Scientist: The target is the large ribosomal subunit protein bL33c: MRSDMGFGVEEKMGKAKGGSIFIRLVSAAGTGFFYVKRKNPRKITEKLEFRKYDPRVNRHVLFTEAKMK

The starting minibinder is: MSLKRLRRIARRRRRKIRRKAAREGVAGPGMVVRVEPDGDIAVDLPAESPRDQARLSRILSDVLIEVNREVAAEEAQNQ

This is the structural model for those sequences.
Amino acid sequence: MRSDMGFGVEEKMGKAKGGSIFIRLVSAAGTGFFYVKRKNPRKITEKLEFRKYDPRVNRHVLFTEAKMK
Amino acid sequence: MSLKRLRRIARRRRRKIRRKAAREGVAGPGMVVRVEPDGDIAVDLPAESPRDQARLSRILSDVLIEVNREVAAEEAQNQ
Repeated sequence: MRSDMGFGVEEKMGKAKGGSIFIRLVSAAGTGFFYVKRKNPRKITEKLEFRKYDPRVNRHVLFTEAKMK
Repeated sequence: MSLKRLRRIARRRRRKIRRKAAREGVAGPGMVVRVEPDGDIAVDLPAESPRDQARLSRILSDVLIEVNREVAAEEAQNQ
């Protein structure tokens, strides 16, 4: 049936109340260590960046927003 | 919310994440998952193949969504 309404499986991809989504915060040190953070994209429209601890290099580095795969 | 309640929520979330990751065959001694006090989740994936890393990232996304829903439902019951 071609009319499966455009794959409704993603209409609730935020999964959190109020339209929040989960994002990854990826280490600029390239270590593969990351954080997962909840973000409301309606409130915050720009990509997030935080200085956070990366235990692989034992220092604070920049972490940058990326999509959950 | 009290520190005692926040710690309980963090422990339960971490346990559910580890349990589900183990059921999917991706949990191992090198995988670290920690719930930070601000609610962020720190994930340390050891050097795995790119194929396993992509699979693990997808599983963790589903686990995080499921656990978040369960914790929210429990908080509604306990108010």

Where do they meet?

Colleague: The binder's second strand pairs with the target's backbone at F34 and V36, flanked by salt bridges to target K37, K52 and R56. Its second helix rests against target F22, V36 and M68. All structures and binding effects here are computed, with no experimental test behind them.

Scientist: The first trial combines R34I and D44Y. Binder R34, in the first strand, has no steady contact; D44, in the second, touches target F33 and pairs with R56. Should I expect a boost in binding?

Colleague: No, expect a decline. No reliable bound arrangement emerges. Losing the salt bridge may contribute, though either replacement could be responsible.

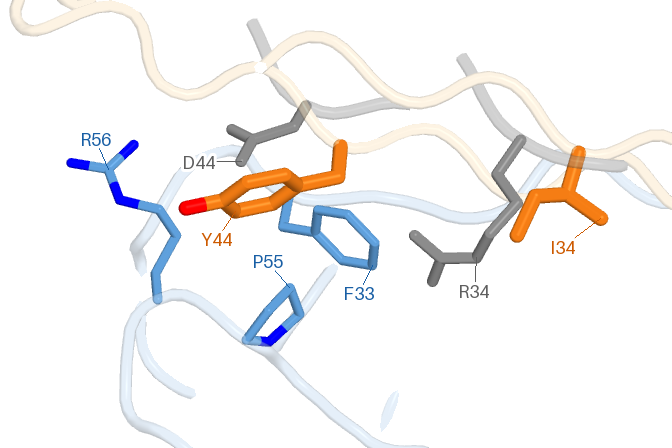
D44Y and R34I are shown with target F33, P55 and R56, with old side chains gray, new ones orange and target residues blue. Dashes in these pictures mark polar contacts in a single prediction; the discussion ignores those that don't recur across predictions.

Scientist: Binder A42 lies against target F33 and Y35, while loop residue L45 touches target F34 and hydrogen-bonds through its backbone to R56. Do A42W and L45Y undermine the starting design?

Colleague: Yes, severely, by prediction. The binder cannot be placed with confidence, perhaps because the larger rings crowd the paired strands.

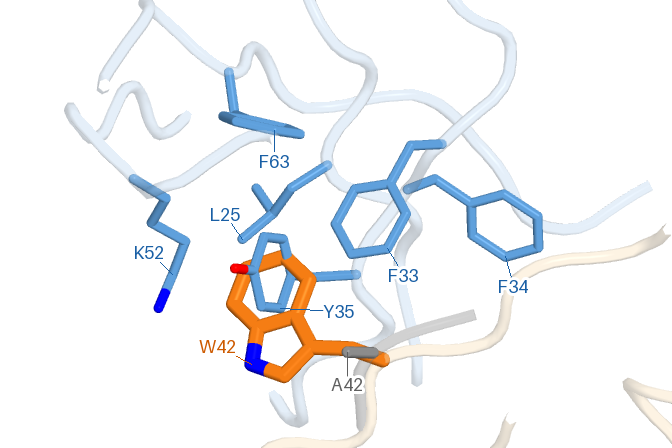
A42W is overlaid on the earlier pose near target F33, F34 and Y35.

Scientist: Neither binder G28, in a loop, nor A54, in the second helix, steadily touches the target. Would G28V and A54R be a gain or a loss?

Colleague: A large predicted gain, and both enter the working design. Neither new residue makes steady contact, so direct interactions don't explain it. The binder shifts, bringing its M1 against target F22 and R38, while its L45 leaves target F34 and R56.

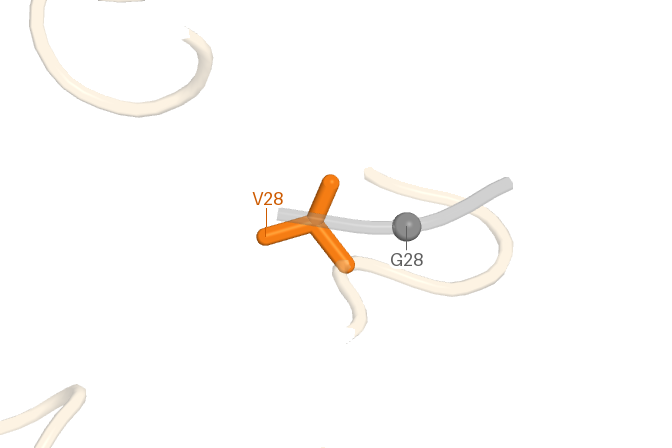
G28V is shown with the old binder overlaid on the new pose and no target residue close enough to draw.

Scientist: Binder A42 and D44 keep their contacts, and V71, in the second helix, touches target F22. Should A42L, D44Q and V71L boost binding?

Colleague: No, expect a steep decline. The strand still touches target F33 and Y35, but the pose shifts and binder L71 meets target R38. Neutral glutamine loses the salt bridge to target R56, a plausible cost.

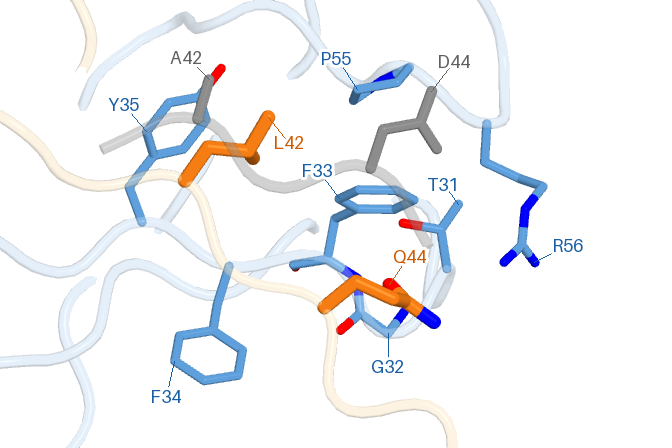
A42L and D44Q appear with target F33, Y35 and R56.

Scientist: Binder E36, in the first strand, touches target Y35. On the second helix, L60 touches target F34, while N68 contacts target I21 and F22, hydrogen-bonding to the latter's backbone. Do E36I, L60S and N68M undermine that?

Colleague: Yes, the predicted damage is large, with no dependable pose. Serine offers less hydrophobic surface and methionine lacks asparagine's amide; either could matter.

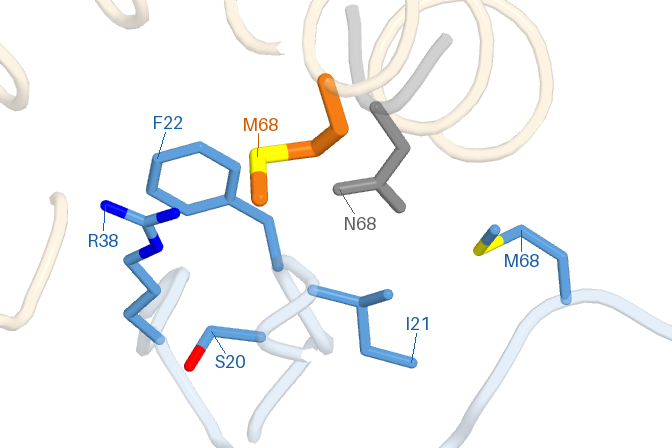
N68M is overlaid on the earlier pose near target I21, F22 and R38.

Scientist: Would E36Y, L60W and I65M be a gain or a loss? The old residues touch target Y35, F34 and M68, respectively.

Colleague: A large predicted loss. Binder W60 keeps target F34, but binder Y36 has no steady partner and M65 only grazes target M68 and K69. The salt bridge from binder D38 to target K52 also disappears, suggesting the added bulk disturbs the fit.

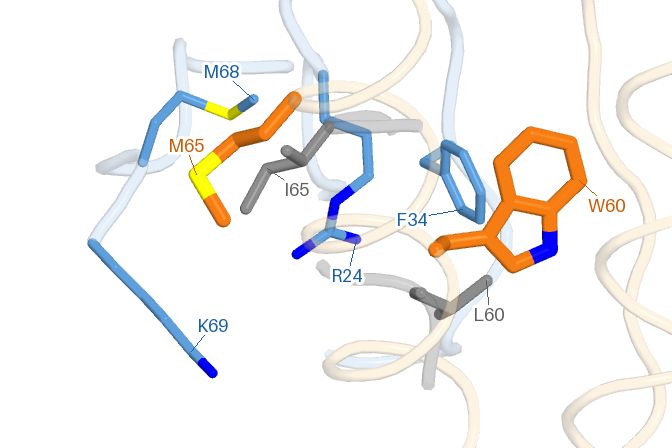
L60W and I65M appear with target R24, F34, M68 and K69.

Scientist: Binder V28 and R34 lack steady contacts, and E36 touches target Y35. Should I expect a boost from V28A, R34F and E36I?

Colleague: No, a sharp decline is likely, and the binder's placement becomes uncertain. Both trials containing E36I end this way, but neither isolates it.

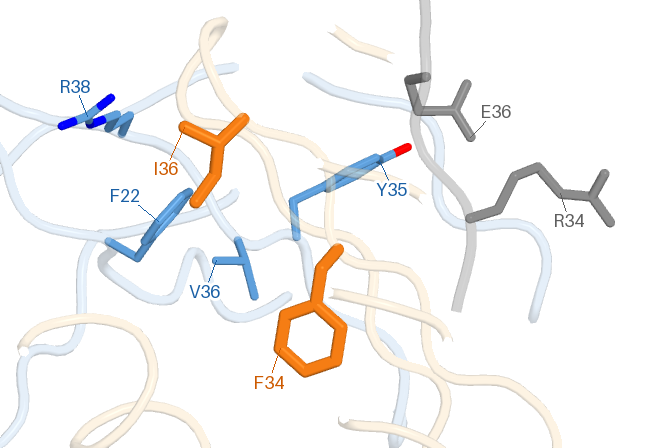
E36I and R34F are overlaid on the earlier pose near target F22, Y35, V36 and R38.

Scientist: Binder loop residue E48 has no steady partner, and I65 rests on target M68. Do E48M and I65R undermine the working design?

Colleague: No, the variant is predicted to keep pace, though it isn't adopted. Binder M48 stays unengaged, while R65 touches target M68 and hydrogen-bonds to its backbone, apparently without net benefit.

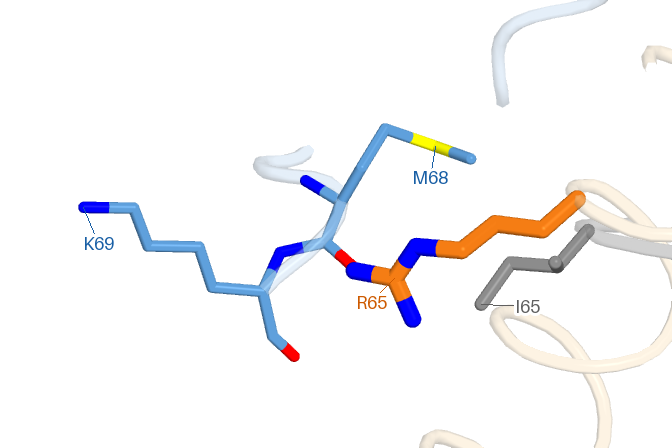
I65R appears with target M68 and K69.

Scientist: Binder D40, in the second strand, forms salt bridges with target K37 and K52, and N68 bonds to target F22. Are D40Y and N68V a gain or a loss?

Colleague: A heavy predicted loss, leaving no trustworthy pose. Removing both the charge and the amide probably strips away polar interactions that position the binder.

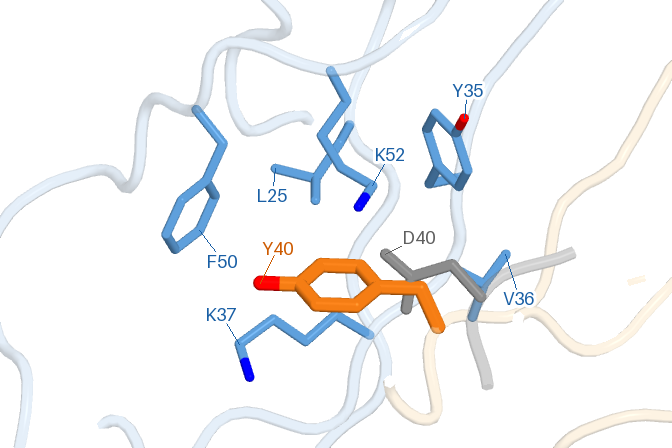
D40Y appears with target Y35, K37 and K52.

Scientist: Binder E36 touches target Y35; on the second helix, S61 grazes target R24 and M68, and E75 pairs with target R38. Should E36M, S61L and E75Y boost binding?

Colleague: No, expect little change, so the working design stands. In a shifted pose, methionine keeps target Y35, leucine meets target G14 and M68, and tyrosine has no steady partner. New packing may offset the lost salt bridge.

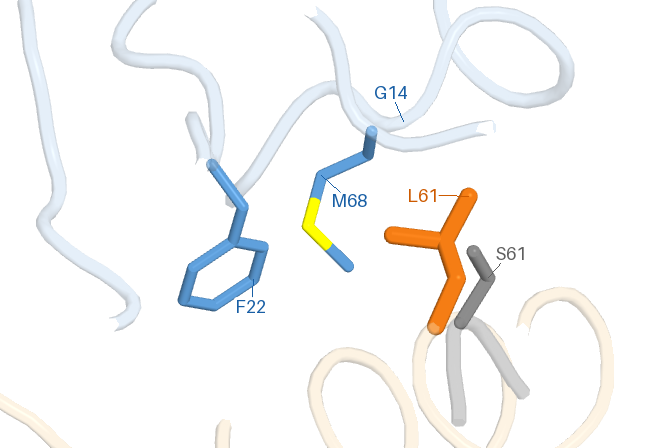
S61L appears near target G14, F22 and M68, with the old binder overlaid on the new pose.

Scientist: Starting from those same E36 and S61 contacts, do E36M and S61D undermine the binder?

Colleague: No, they are predicted to build on it, and both are kept. Methionine again touches target Y35, while aspartate contacts target M68 and forms a salt bridge with R24. That charge pairing is the likeliest reason, though it isn't isolated.

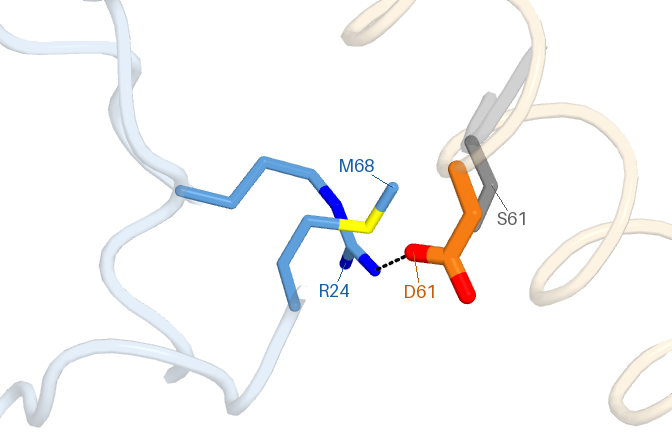
S61D appears with target R24 and M68.

Scientist: Binder A42 touches target F33 and Y35, L45 skims target G32, and L64, in the second helix, contacts target F22, I23 and M68. Would A42I, L45H and L64F be a gain or a loss?

Colleague: A large computed loss. Isoleucine keeps both rings, histidine bonds to target G32's backbone, and phenylalanine trades target I23 for R24 and V36. Packing against target K37 and R56 is lost elsewhere, so the larger residues may strain the fit.

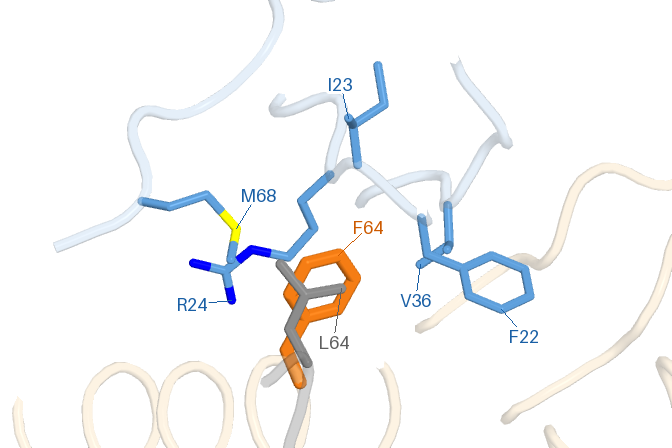
L64F appears with target F22, I23, R24, V36 and M68.

Scientist: Binder I41 pairs backbones with target V36, and N68 still bonds to target F22. Should I expect I41W and N68I to help binding?

Colleague: No, expect a decline. Tryptophan keeps the pairing and adds packing, while isoleucine touches target A16, S20, F22 and R38 in a shifted pose. Those contacts may not make up for asparagine's hydrogen bond.

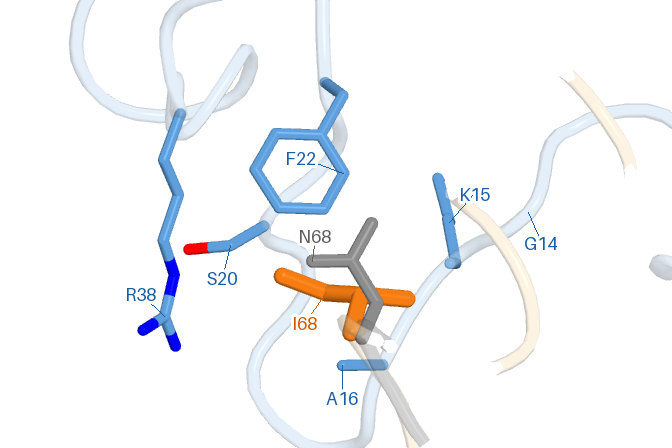
N68I appears near target A16, S20, F22 and R38, with the old binder overlaid on the new pose.

Scientist: Binder L60 now lies against target R24 and F34, and V71 against target F22. Do L60F and V71A undermine that fit?

Colleague: Yes, the predicted setback is large. Phenylalanine additionally reaches target V36, but alanine loses contact. Crowding at one position or lost packing at the other could explain it.

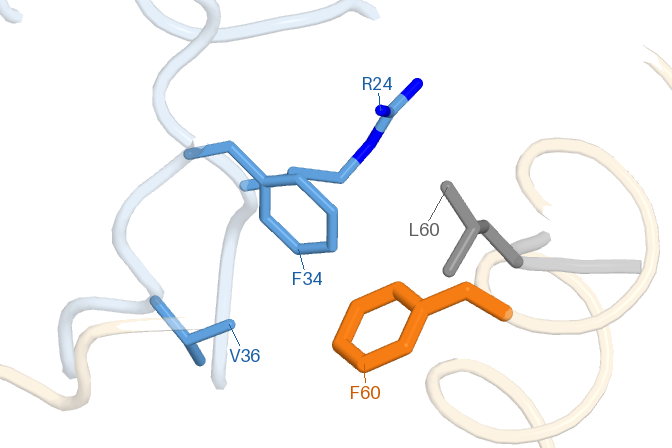
L60F appears with target R24, F34 and V36.

Scientist: Binder R13, in the first helix, touches target V36; in the second, S57 grazes target R24 and I65 touches target M68. Would R13I, S57D and I65R be a gain or a loss?

Colleague: A predicted gain, and all three carry forward. Isoleucine only brushes target V36, aspartate forms a salt bridge with target R24, and arginine bonds to target K69's backbone. Since the earlier trial with I65R only kept pace, the added acid is a plausible contributor.

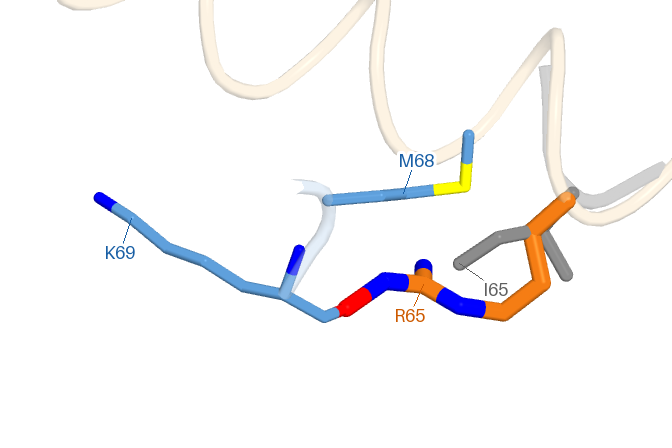
I65R appears with target M68 and K69.

Scientist: Binder D40 pairs with target K37 and K52, and D61 with target R24. P50, in the binder's second helix, has no steady contact. Should D40E, P50K and D61S boost binding?

Colleague: No, a decline is likely. Glutamate preserves the salt bridges and lysine stays unengaged, but serine merely skims target R24, K67 and K69. That again suggests binder D61's charge matters.

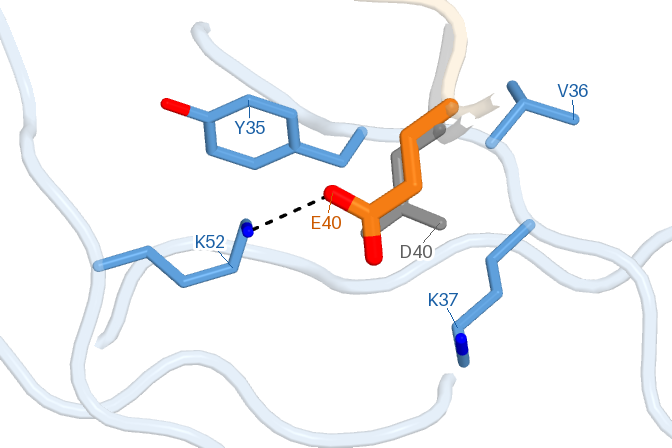
D40E appears with target Y35, V36, K37 and K52.

Scientist: Binder I9, in the first helix, touches target F22, while V71 now only brushes target F22 and R38. Do I9L and V71W undermine the working design?

Colleague: No, predicted binding keeps pace, and neither is adopted. Both new residues rest on target F22 while binder L6 leaves it, so packing may simply be redistributed.

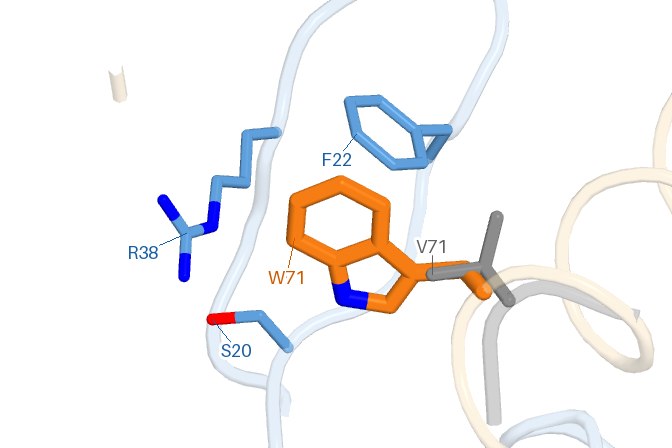
V71W appears with target S20, F22 and R38.

Scientist: Which design comes out best?

Colleague: The one carrying R13I, G28V, E36M, A54R, S57D, S61D and I65R. Its interface is confidently modeled, and it is predicted to bind far better than the start: MSLKRLRRIARRIRRKIRRKAAREGVAVPGMVVRVMPDGDIAVDLPAESPRDQRRLDRILDDVLREVNREVAAEEAQNQ

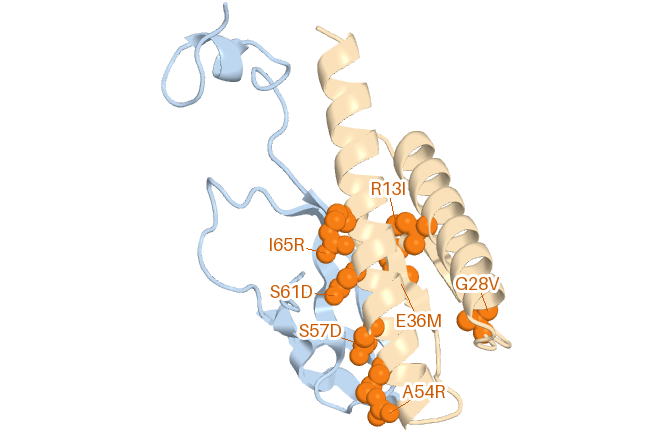
The final complex shows the target in pale blue and the binder in pale orange, with side chains that differ from the start as orange spheres.

Scientist: So what does this target want from a binder?

Colleague: The predictions favor strand pairing surrounded by acids. Binder I41 and V43 pair with target V36 and F34, with small A42 against target F33 and Y35. Binder D38, D40 and D44 meet the target's basic K37, K52 and R56; binder D57 and D61 share target R24; and binder E75 reaches target R38.

They also favor leucines at binder positions 60 and 64, asparagine at 68 to bond with target F22's backbone, and hydrophobic first-helix residues against that ring. Binder V28 and R54 are worth keeping together, although their benefit is unexplained.

They disfavor variants that enlarge binder positions 42, 60 or 64, remove the acids at 40, 44 or 61, or replace N68. Because those replacements always come with others, each warning remains an inference.